The site on this archaeal HicA-family toxin posed a mixed chemical problem: a binder had to cover exposed hydrophobic side chains on strands and helices while accommodating polar groups and a charged C-terminal tail. The binder was a 115-residue nanobody, numbered sequentially along its chain. All structures and effects on binding described here were computed, and none was measured.

Target sequence: MKIRKIRSALNSKGFERTEGSKHEIYSMRVDGRVAVSTVLSRGSSRRETGKKLISKMAKQLQMSNQQFIDYIDCAYTFEEYYHFIKENYVHE

Starting nanobody: QVQLQESGGGLVQAGGSLRLSCAVSGIFGEIDFIYWYRQAPGKQRELVAIIVGSEITFYADSAKGRFTISRDNTKNTVYLQMDNLKPEDTAVYYCNAPLGLRSYWGQGTQVTVSS

Structure prediction before any mutation:
Amino acid sequence: MKIRKIRSALNSKGFERTEGSKHEIYSMRVDGRVAVSTVLSRGSSRRETGKKLISKMAKQLQMSNQQFIDYIDCAYTFEEYYHFIKENYVHE
Amino acid sequence: QVQLQESGGGLVQAGGSLRLSCAVSGIFGEIDFIYWYRQAPGKQRELVAIIVGSEITFYADSAKGRFTISRDNTKNTVYLQMDNLKPEDTAVYYCNAPLGLRSYWGQGTQVTVSS
């Protein structure tokens, strides 16, 4: 899976991007507060991502590895994911 | 259980510096993201800085070039070094640590910057 595809999906499906010098953070807000975030290294959009990065990003987003792949491929919808986050997010 | 406690706030003249600390008790090694927020009187809470792991950092535009977030795993503490402070930086500063779908907050530390 190419990093460009991941970046494109996150930018179009409910995440806000914040840029650092070497990394980007993608955050989804619920009720004005960041509920989940994930991090990508800045770099070539044509690079392939490894299994370790997919697993790390999925864990950060409270997804299975397959749900993450499906989110990028638009089989797991923004509406389904946002509903899951909103119903399960606990502010302590 | 995870508990966060901020310290290091106080009164400082404009142009001065403060270092805030966020001491984490409980499962520090499992916390990946740590955030600093601030809230000025009559305003909404705003994000100031993020640290991810040990070295990946992000800053709001208002903090860039003046604030530095860092993490000391030997002391289970995250720091916010604030330099060149301005009256606009006056706020209660909070640290925040999401773990899973739970979000833990400290009780805040007051920073007041006089002109």

In the starting model, CDR1 and CDR2 lay across the target's strands around Ile25, with CDR1 also reaching the helical Gln60. CDR3 met the helix bearing Phe84 and ran alongside the tail, from Tyr89 to Glu92.

## Mutant 1: I50M/L101Y

Ile50 in CDR2 rested on the target's Ile25. Leu101 in CDR3 sat against the target's Gln62, Phe84 and Asn88, with a backbone hydrogen bond to Val90. Placed in the starting design, I50M/L101Y shifted predicted binding sharply for the worse. No reliable pose emerged, so neither swap could be singled out.

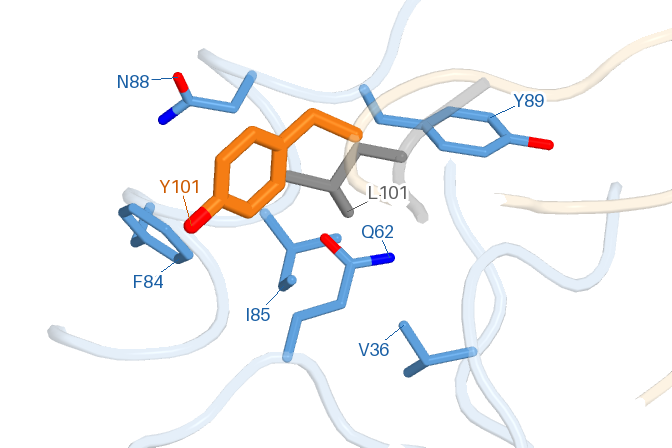
L101Y near the target's Gln62, Phe84 and Asn88, with the old side chain gray, the new one orange and target residues blue. In every panel, a dashed line is a polar contact in that particular model; the discussion ignores those that don't recur across predictions.

## Mutant 2: Y35W/G100R

Tyr35 in CDR1 touched the target's Val34 and hydrogen-bonded to Ser37, while Gly100 in CDR3 grazed Gln62. With Y35W/G100R, the complex was predicted to form more readily, and this became the working design.

Trp35 kept Val34 but gave up the hydrogen bond, and Arg100 still only grazed Gln62. The binder's Leu101 gained the target's Ile85 and Tyr89, and its Arg45 drew away from the like-charged Arg33, although Ser103 loosened from the tail. Better hydrophobic burial may have outweighed the lost polar contacts.

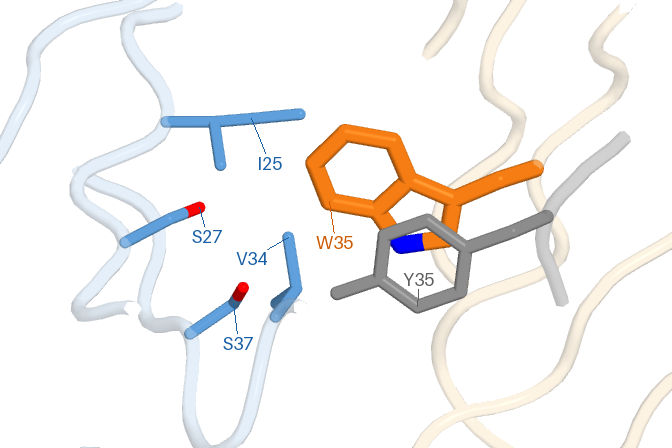
Y35W beside the target's Val34 and Ser37.

## Mutant 3: W35I/S103M

Next came W35I/S103M. Trp35 lay on the target's Val34, and Ser103 in CDR3 now only brushed Val34, Tyr89 and Glu92. The pair hurt predicted binding.

Ile35 retained Val34, and Met103 reached the target's Arg33, Ala35 and Tyr89, with backbone bonds to the tail. However, the binder's Phe33 lost Ile25 and Thr38, and its Arg45 again approached Arg33. The local gains perhaps came at the cost of fit elsewhere.

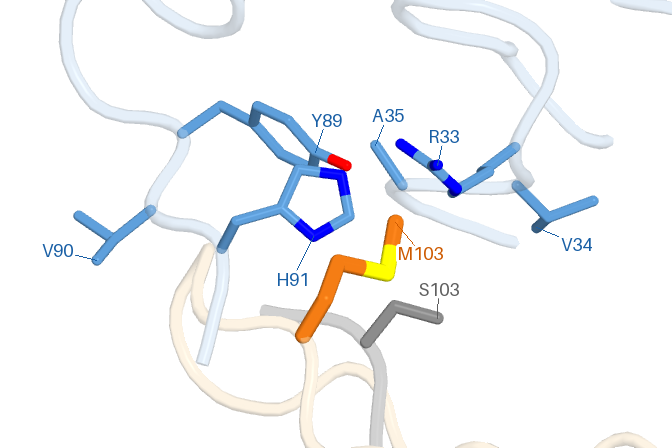
S103M among the target's Arg33, Ala35 and Tyr89.

## Mutant 4: S54T

Ser54 in CDR2 had no lasting contact with the target. When the binder carried S54T, its predicted affinity held roughly steady, and serine was kept. Threonine made no lasting contact either, so its extra methyl presumably had nothing to bury against.

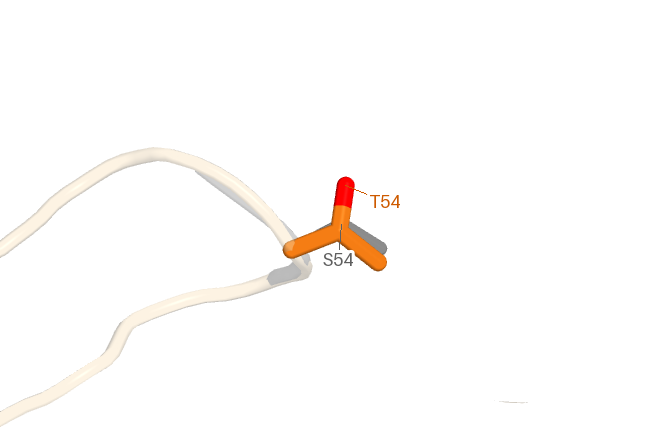
S54T, with no target residue near enough to draw.

## Mutant 5: D32E/P98L

Asp32 in CDR1 hydrogen-bonded to the target's Gln60, and Pro98 in CDR3 touched Val34. D32E/P98L seemed to help binding in the model, and both swaps joined the working design.

Glu32 kept the hydrogen bond and also lay against Gln60, while Leu98 covered the target's Ala35 and Val36. The binder's Arg102 gained a salt bridge to Glu92, though Arg45 was back near the target's Arg33. Both longer side chains plausibly filled space better, but their contributions could not be separated.

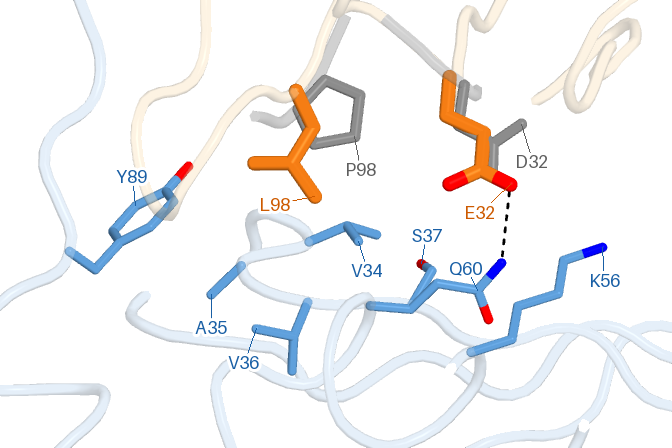
P98L and D32E with the target's Ala35, Val36 and Gln60.

## Mutant 6: L101I

Leu101 nestled among the target's Gln62, Phe84, Ile85 and Asn88. Introducing L101I weakened predicted binding greatly.

Isoleucine preserved the backbone bond to the target's Val90, but traded Phe84 and Ile85 for Val36 and Tyr89. The two residues are isomers, so shape was the likely issue: branching next to the backbone apparently kept the side chain from reaching the helix's hydrophobic face.

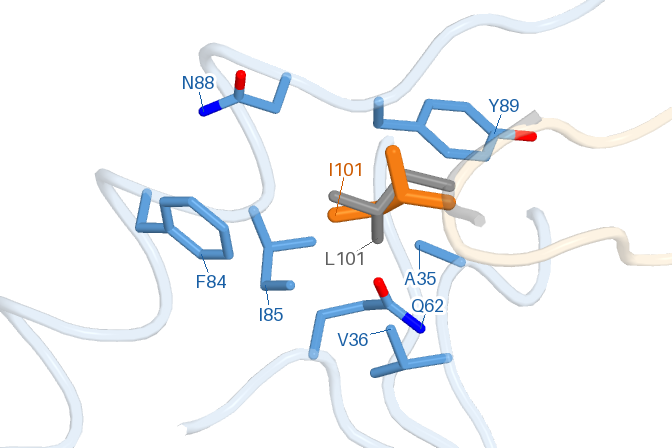
L101I among the target's Val36, Phe84, Ile85 and Tyr89.

## Mutant 7: E32Q

Glu32 leaned on the target's Gln60 and hydrogen-bonded to it. In the working design, E32Q moved predicted binding unfavorably.

Gln32 found no stable partner despite its similar length. A carboxylate is a stronger hydrogen-bond acceptor than an amide, and may also have benefited from the target's nearby Lys56.

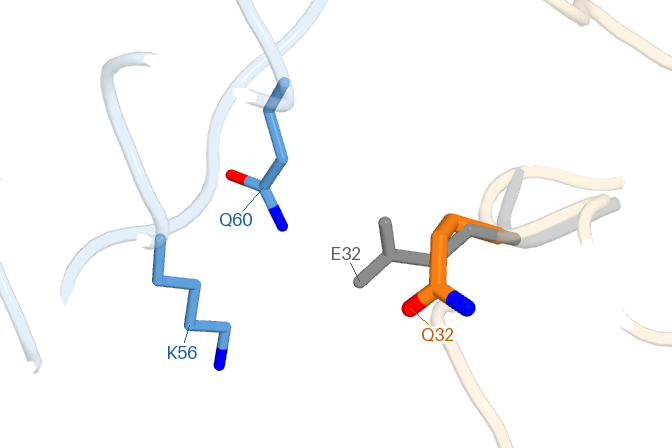
E32Q near the target's Lys56 and Gln60.

## Mutant 8: R102G/S103D

Arg102 lay on the target's Val90 and paired with Glu92, while Ser103 touched Tyr89 and His91 and made backbone bonds to Val90 and Glu92. After R102G/S103D, the complex was expected to form far less readily.

Gly102 scarcely met the tail. Asp103 kept the backbone bonds and added a salt bridge to the target's Arg33 and a hydrogen bond to Tyr89. These apparently could not offset the missing arginine, glycine's flexibility or the cost of desolvating aspartate.

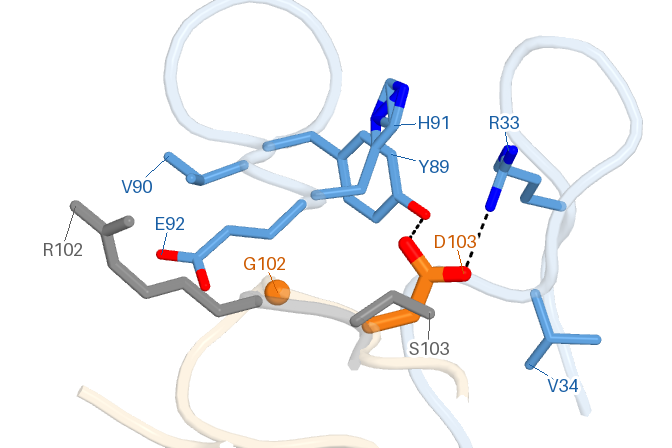
S103D and R102G with the target's Arg33, Tyr89, Val90 and Glu92.

## Mutant 9: F33S

Consider F33S, in CDR1, where the phenyl ring spanned the target's Ile25, Ser37, Thr38, Val39 and Gln60. The swap badly hurt predicted binding.

Serine merely brushed Ser37, and the binder's neighboring Glu32 lost Gln60. The ring therefore seemed both to cover the strands and to hold its neighbor in position.

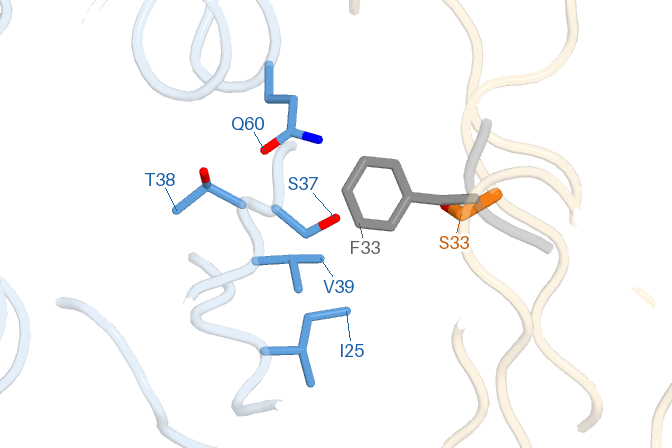
F33S facing the target's Ile25, Ser37, Val39 and Gln60.

## Mutant 10: R100I

Arg100 made only glancing contact with the target's Gln62. With R100I in the binder, predicted affinity fell. Isoleucine touched Gln62 just as lightly, so the contacts did not explain the loss. An exposed position may simply suit a polar residue better.

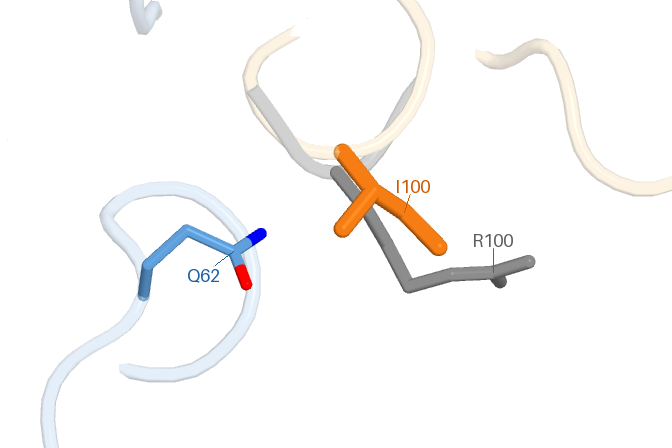
R100I near the target's Gln62.

## Mutant 11: E32Y

E32Y replaced the carboxylate bonded to the target's Gln60. It appeared to hurt binding in the prediction.

Tyr32 lay against the target's Lys56 and Gln60, but its hydrogen bond went to Lys56. As with glutamine, losing the charge and the Gln60 bond was the probable cost, which added surface did not repay.

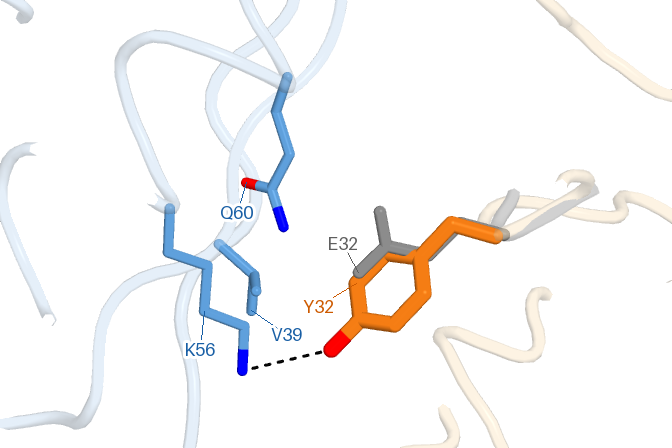
E32Y beside the target's Lys56 and Gln60.

## Mutant 12: F33L/S103A

Phe33 covered the target's strands from Ile25 to Val39, and Ser103 lay along the tail at Tyr89 and His91. Once F33L/S103A was introduced, modelled binding weakened sharply.

Ala103 reproduced serine's contacts, whereas Leu33 only skimmed the target's Val34 and Ser37, and the binder's Glu32 again let go of Gln60. That pointed to position 33, where hydrophobicity without a broad, flat ring seemed insufficient.

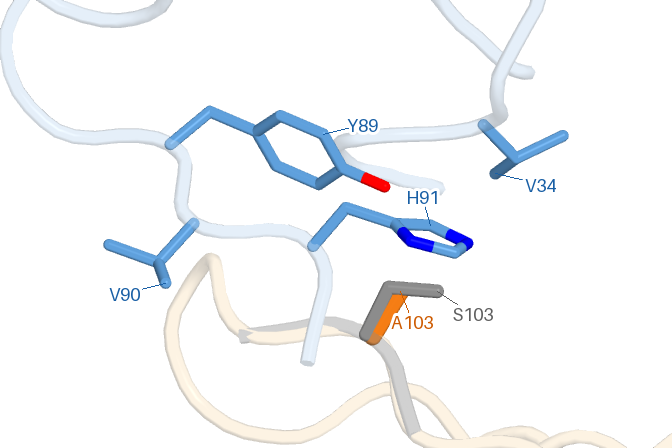
S103A beside the target's Tyr89, Val90 and His91.

## Mutant 13: F33Y/S103R

These swaps changed the same positions, Phe33 over the target's Ser37 and Val39 and Ser103 against its tail. F33Y/S103R made predicted binding much less favorable.

The complex could not be modelled with confidence. A buried hydroxyl at position 33, or a bulky cation near the target's Arg33, might have been responsible.

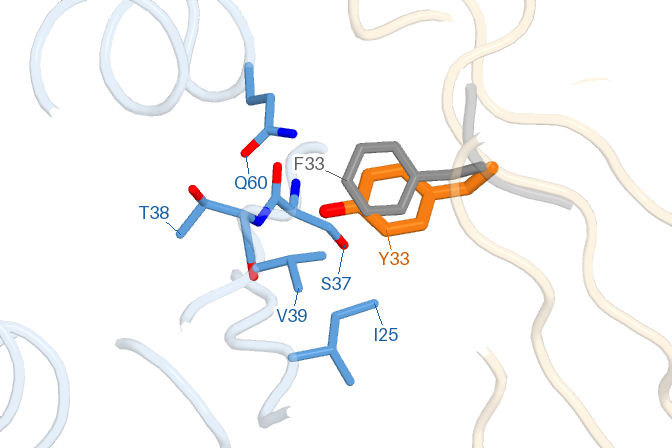
F33Y laid onto the earlier design's pose, near the target's Ile25, Ser37, Val39 and Gln60.

## Mutant 14: I50V/R100Y

Ile50 contacted the target's Ile25, and Arg100 sat at the edge of Gln62. With I50V/R100Y, the complex was computed to form less readily.

The shorter Val50 no longer held Ile25, and Tyr100 gained nothing on Gln62. Either could have contributed, since replacing Arg100 alone had already been unfavorable.

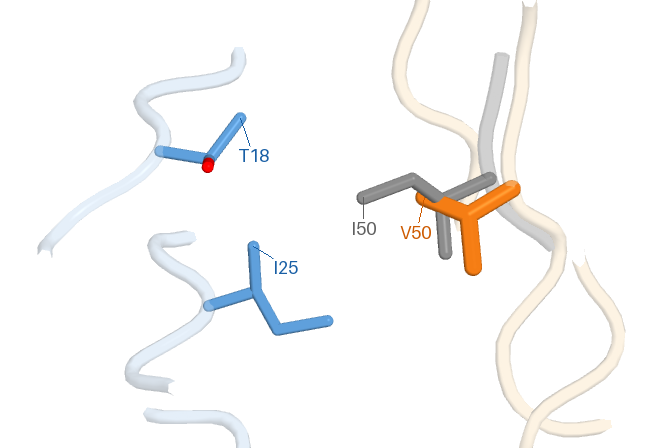
I50V near the target's Thr18 and Ile25.

## Mutant 15: R100Y/L101Y

Then came R100Y/L101Y, at the arginine skirting the target's Gln62 and the leucine seated on Phe84 and Ile85. The pair did great harm to predicted binding.

Tyr100 now rested on Gln62, and Tyr101 kept all of leucine's partners, so the contacts offered no explanation. Because the previous mutant also carried R100Y and suffered less, a poor fit of the larger ring at 101 was the likelier cause.

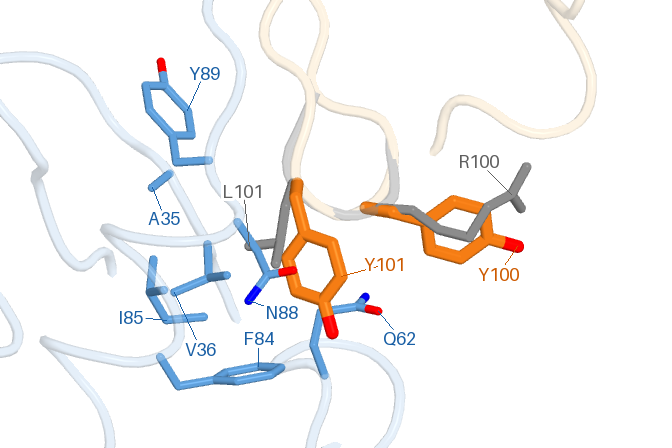
L101Y and R100Y with the target's Gln62, Phe84, Ile85 and Asn88.

## Mutant 16: I56S/L101R

Ile56 in CDR2 touched the target's His23, and Leu101 occupied the patch around Phe84 and Ile85. When the binder carried I56S/L101R, its expected affinity dropped steeply.

No dependable pose was found. A charge against that hydrophobic patch was a plausible culprit, although the serine could have contributed too.

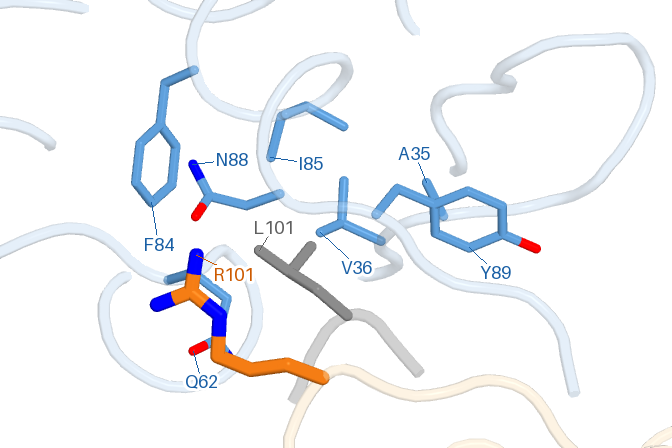
L101R laid onto the earlier design's pose, near the target's Gln62, Phe84 and Ile85.

## Mutant 17: E32N

E32N altered the glutamate that engaged the target's Gln60, and it seemed to hurt modelled binding. Asn32 hardly reached Gln60. Aspartate, of similar length, had made the hydrogen bond in the starting design, which again suggested that the carboxylate mattered.

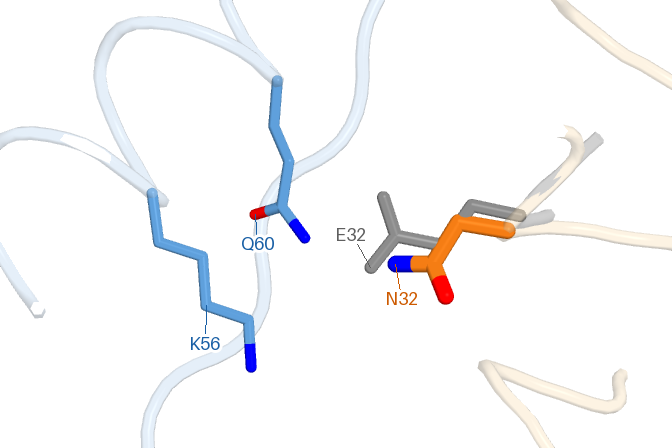
E32N near the target's Lys56 and Gln60.

## Mutant 18: F58S/S103H

Phe58 in CDR2 spread over the target's Thr18 to Gly20 and His23 to Ile25, while Ser103 paired with the tail's backbone. Introducing F58S/S103H weakened predicted binding severely.

Ser58 offered only a hydrogen bond to the backbone of the target's Glu19. His103 turned to Val34 and lost the tail pairing, and the binder's Arg102 and Tyr104 both released Glu92. Lost hydrophobic cover and a displaced CDR3 could each have mattered.

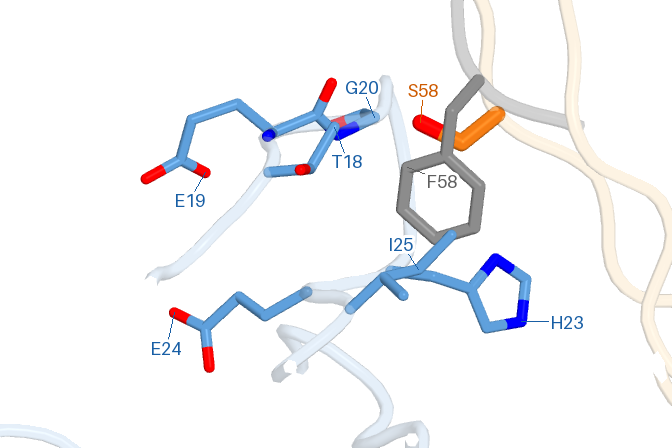
F58S beside the target's Glu19, Gly20, His23 and Ile25.

## Mutant 19: F58V

Phe58 covered that same stretch of the target, around Gly20 and Ile25. Placed in the working design, F58V shifted predicted binding favorably and was kept.

Val58 touched only Gly20 and Ile25. The binder's Trp35 gained Ser37, while its Phe33 left Ile25. The contacts did not readily account for the gain, but a compact hydrophobe may have let the nanobody settle more comfortably while still covering Ile25, as serine had not.

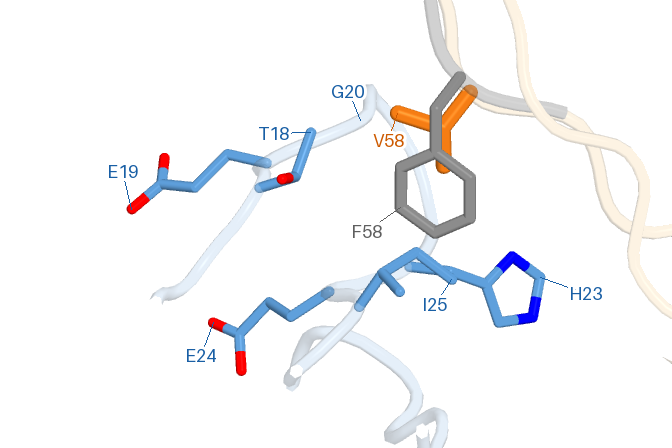
F58V beside the target's Gly20 and Ile25.

## What the predictions favored

The best design overall carried D32E/Y35W/F58V/P98L/G100R. Its interface was modelled with confidence, and its predicted binding was far better than that of the start.

Final nanobody: QVQLQESGGGLVQAGGSLRLSCAVSGIFGEIEFIWWYRQAPGKQRELVAIIVGSEITVYADSAKGRFTISRDNTKNTVYLQMDNLKPEDTAVYYCNALLRLRSYWGQGTQVTVSS

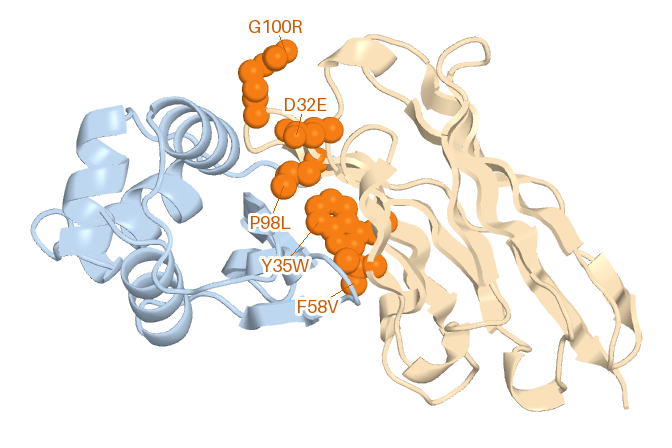
The final complex, with the target pale blue, the binder pale orange and side chains that differ from the start as orange spheres.

The predictions favored closely fitted hydrophobic side chains, above all the binder's Phe33 over the target's Ser37, Thr38 and Gln60, and Leu101 against Phe84 and Ile85. Around them, the binder's Trp35 and Leu98 covered the strand from Val34 to Ser37, though each arrived alongside another swap. Ile50 and a compact Val58 covered the target's Ile25.

Among polar groups, the models preferred a carboxylate at binder position 32 for the target's Gln60, and arginine over isoleucine at 100. They also favored CDR3 paired with the tail's backbone, with Arg102 meeting the target's Glu92. Serine remained at 103, although its replacements were never tested alone.

The changes to avoid were shrinking Phe33, altering the shape of Leu101, neutralizing Glu32 and pulling CDR3 off the tail. Extra contacts alone did not make a better design in these predictions, particularly when they came at the expense of those anchors.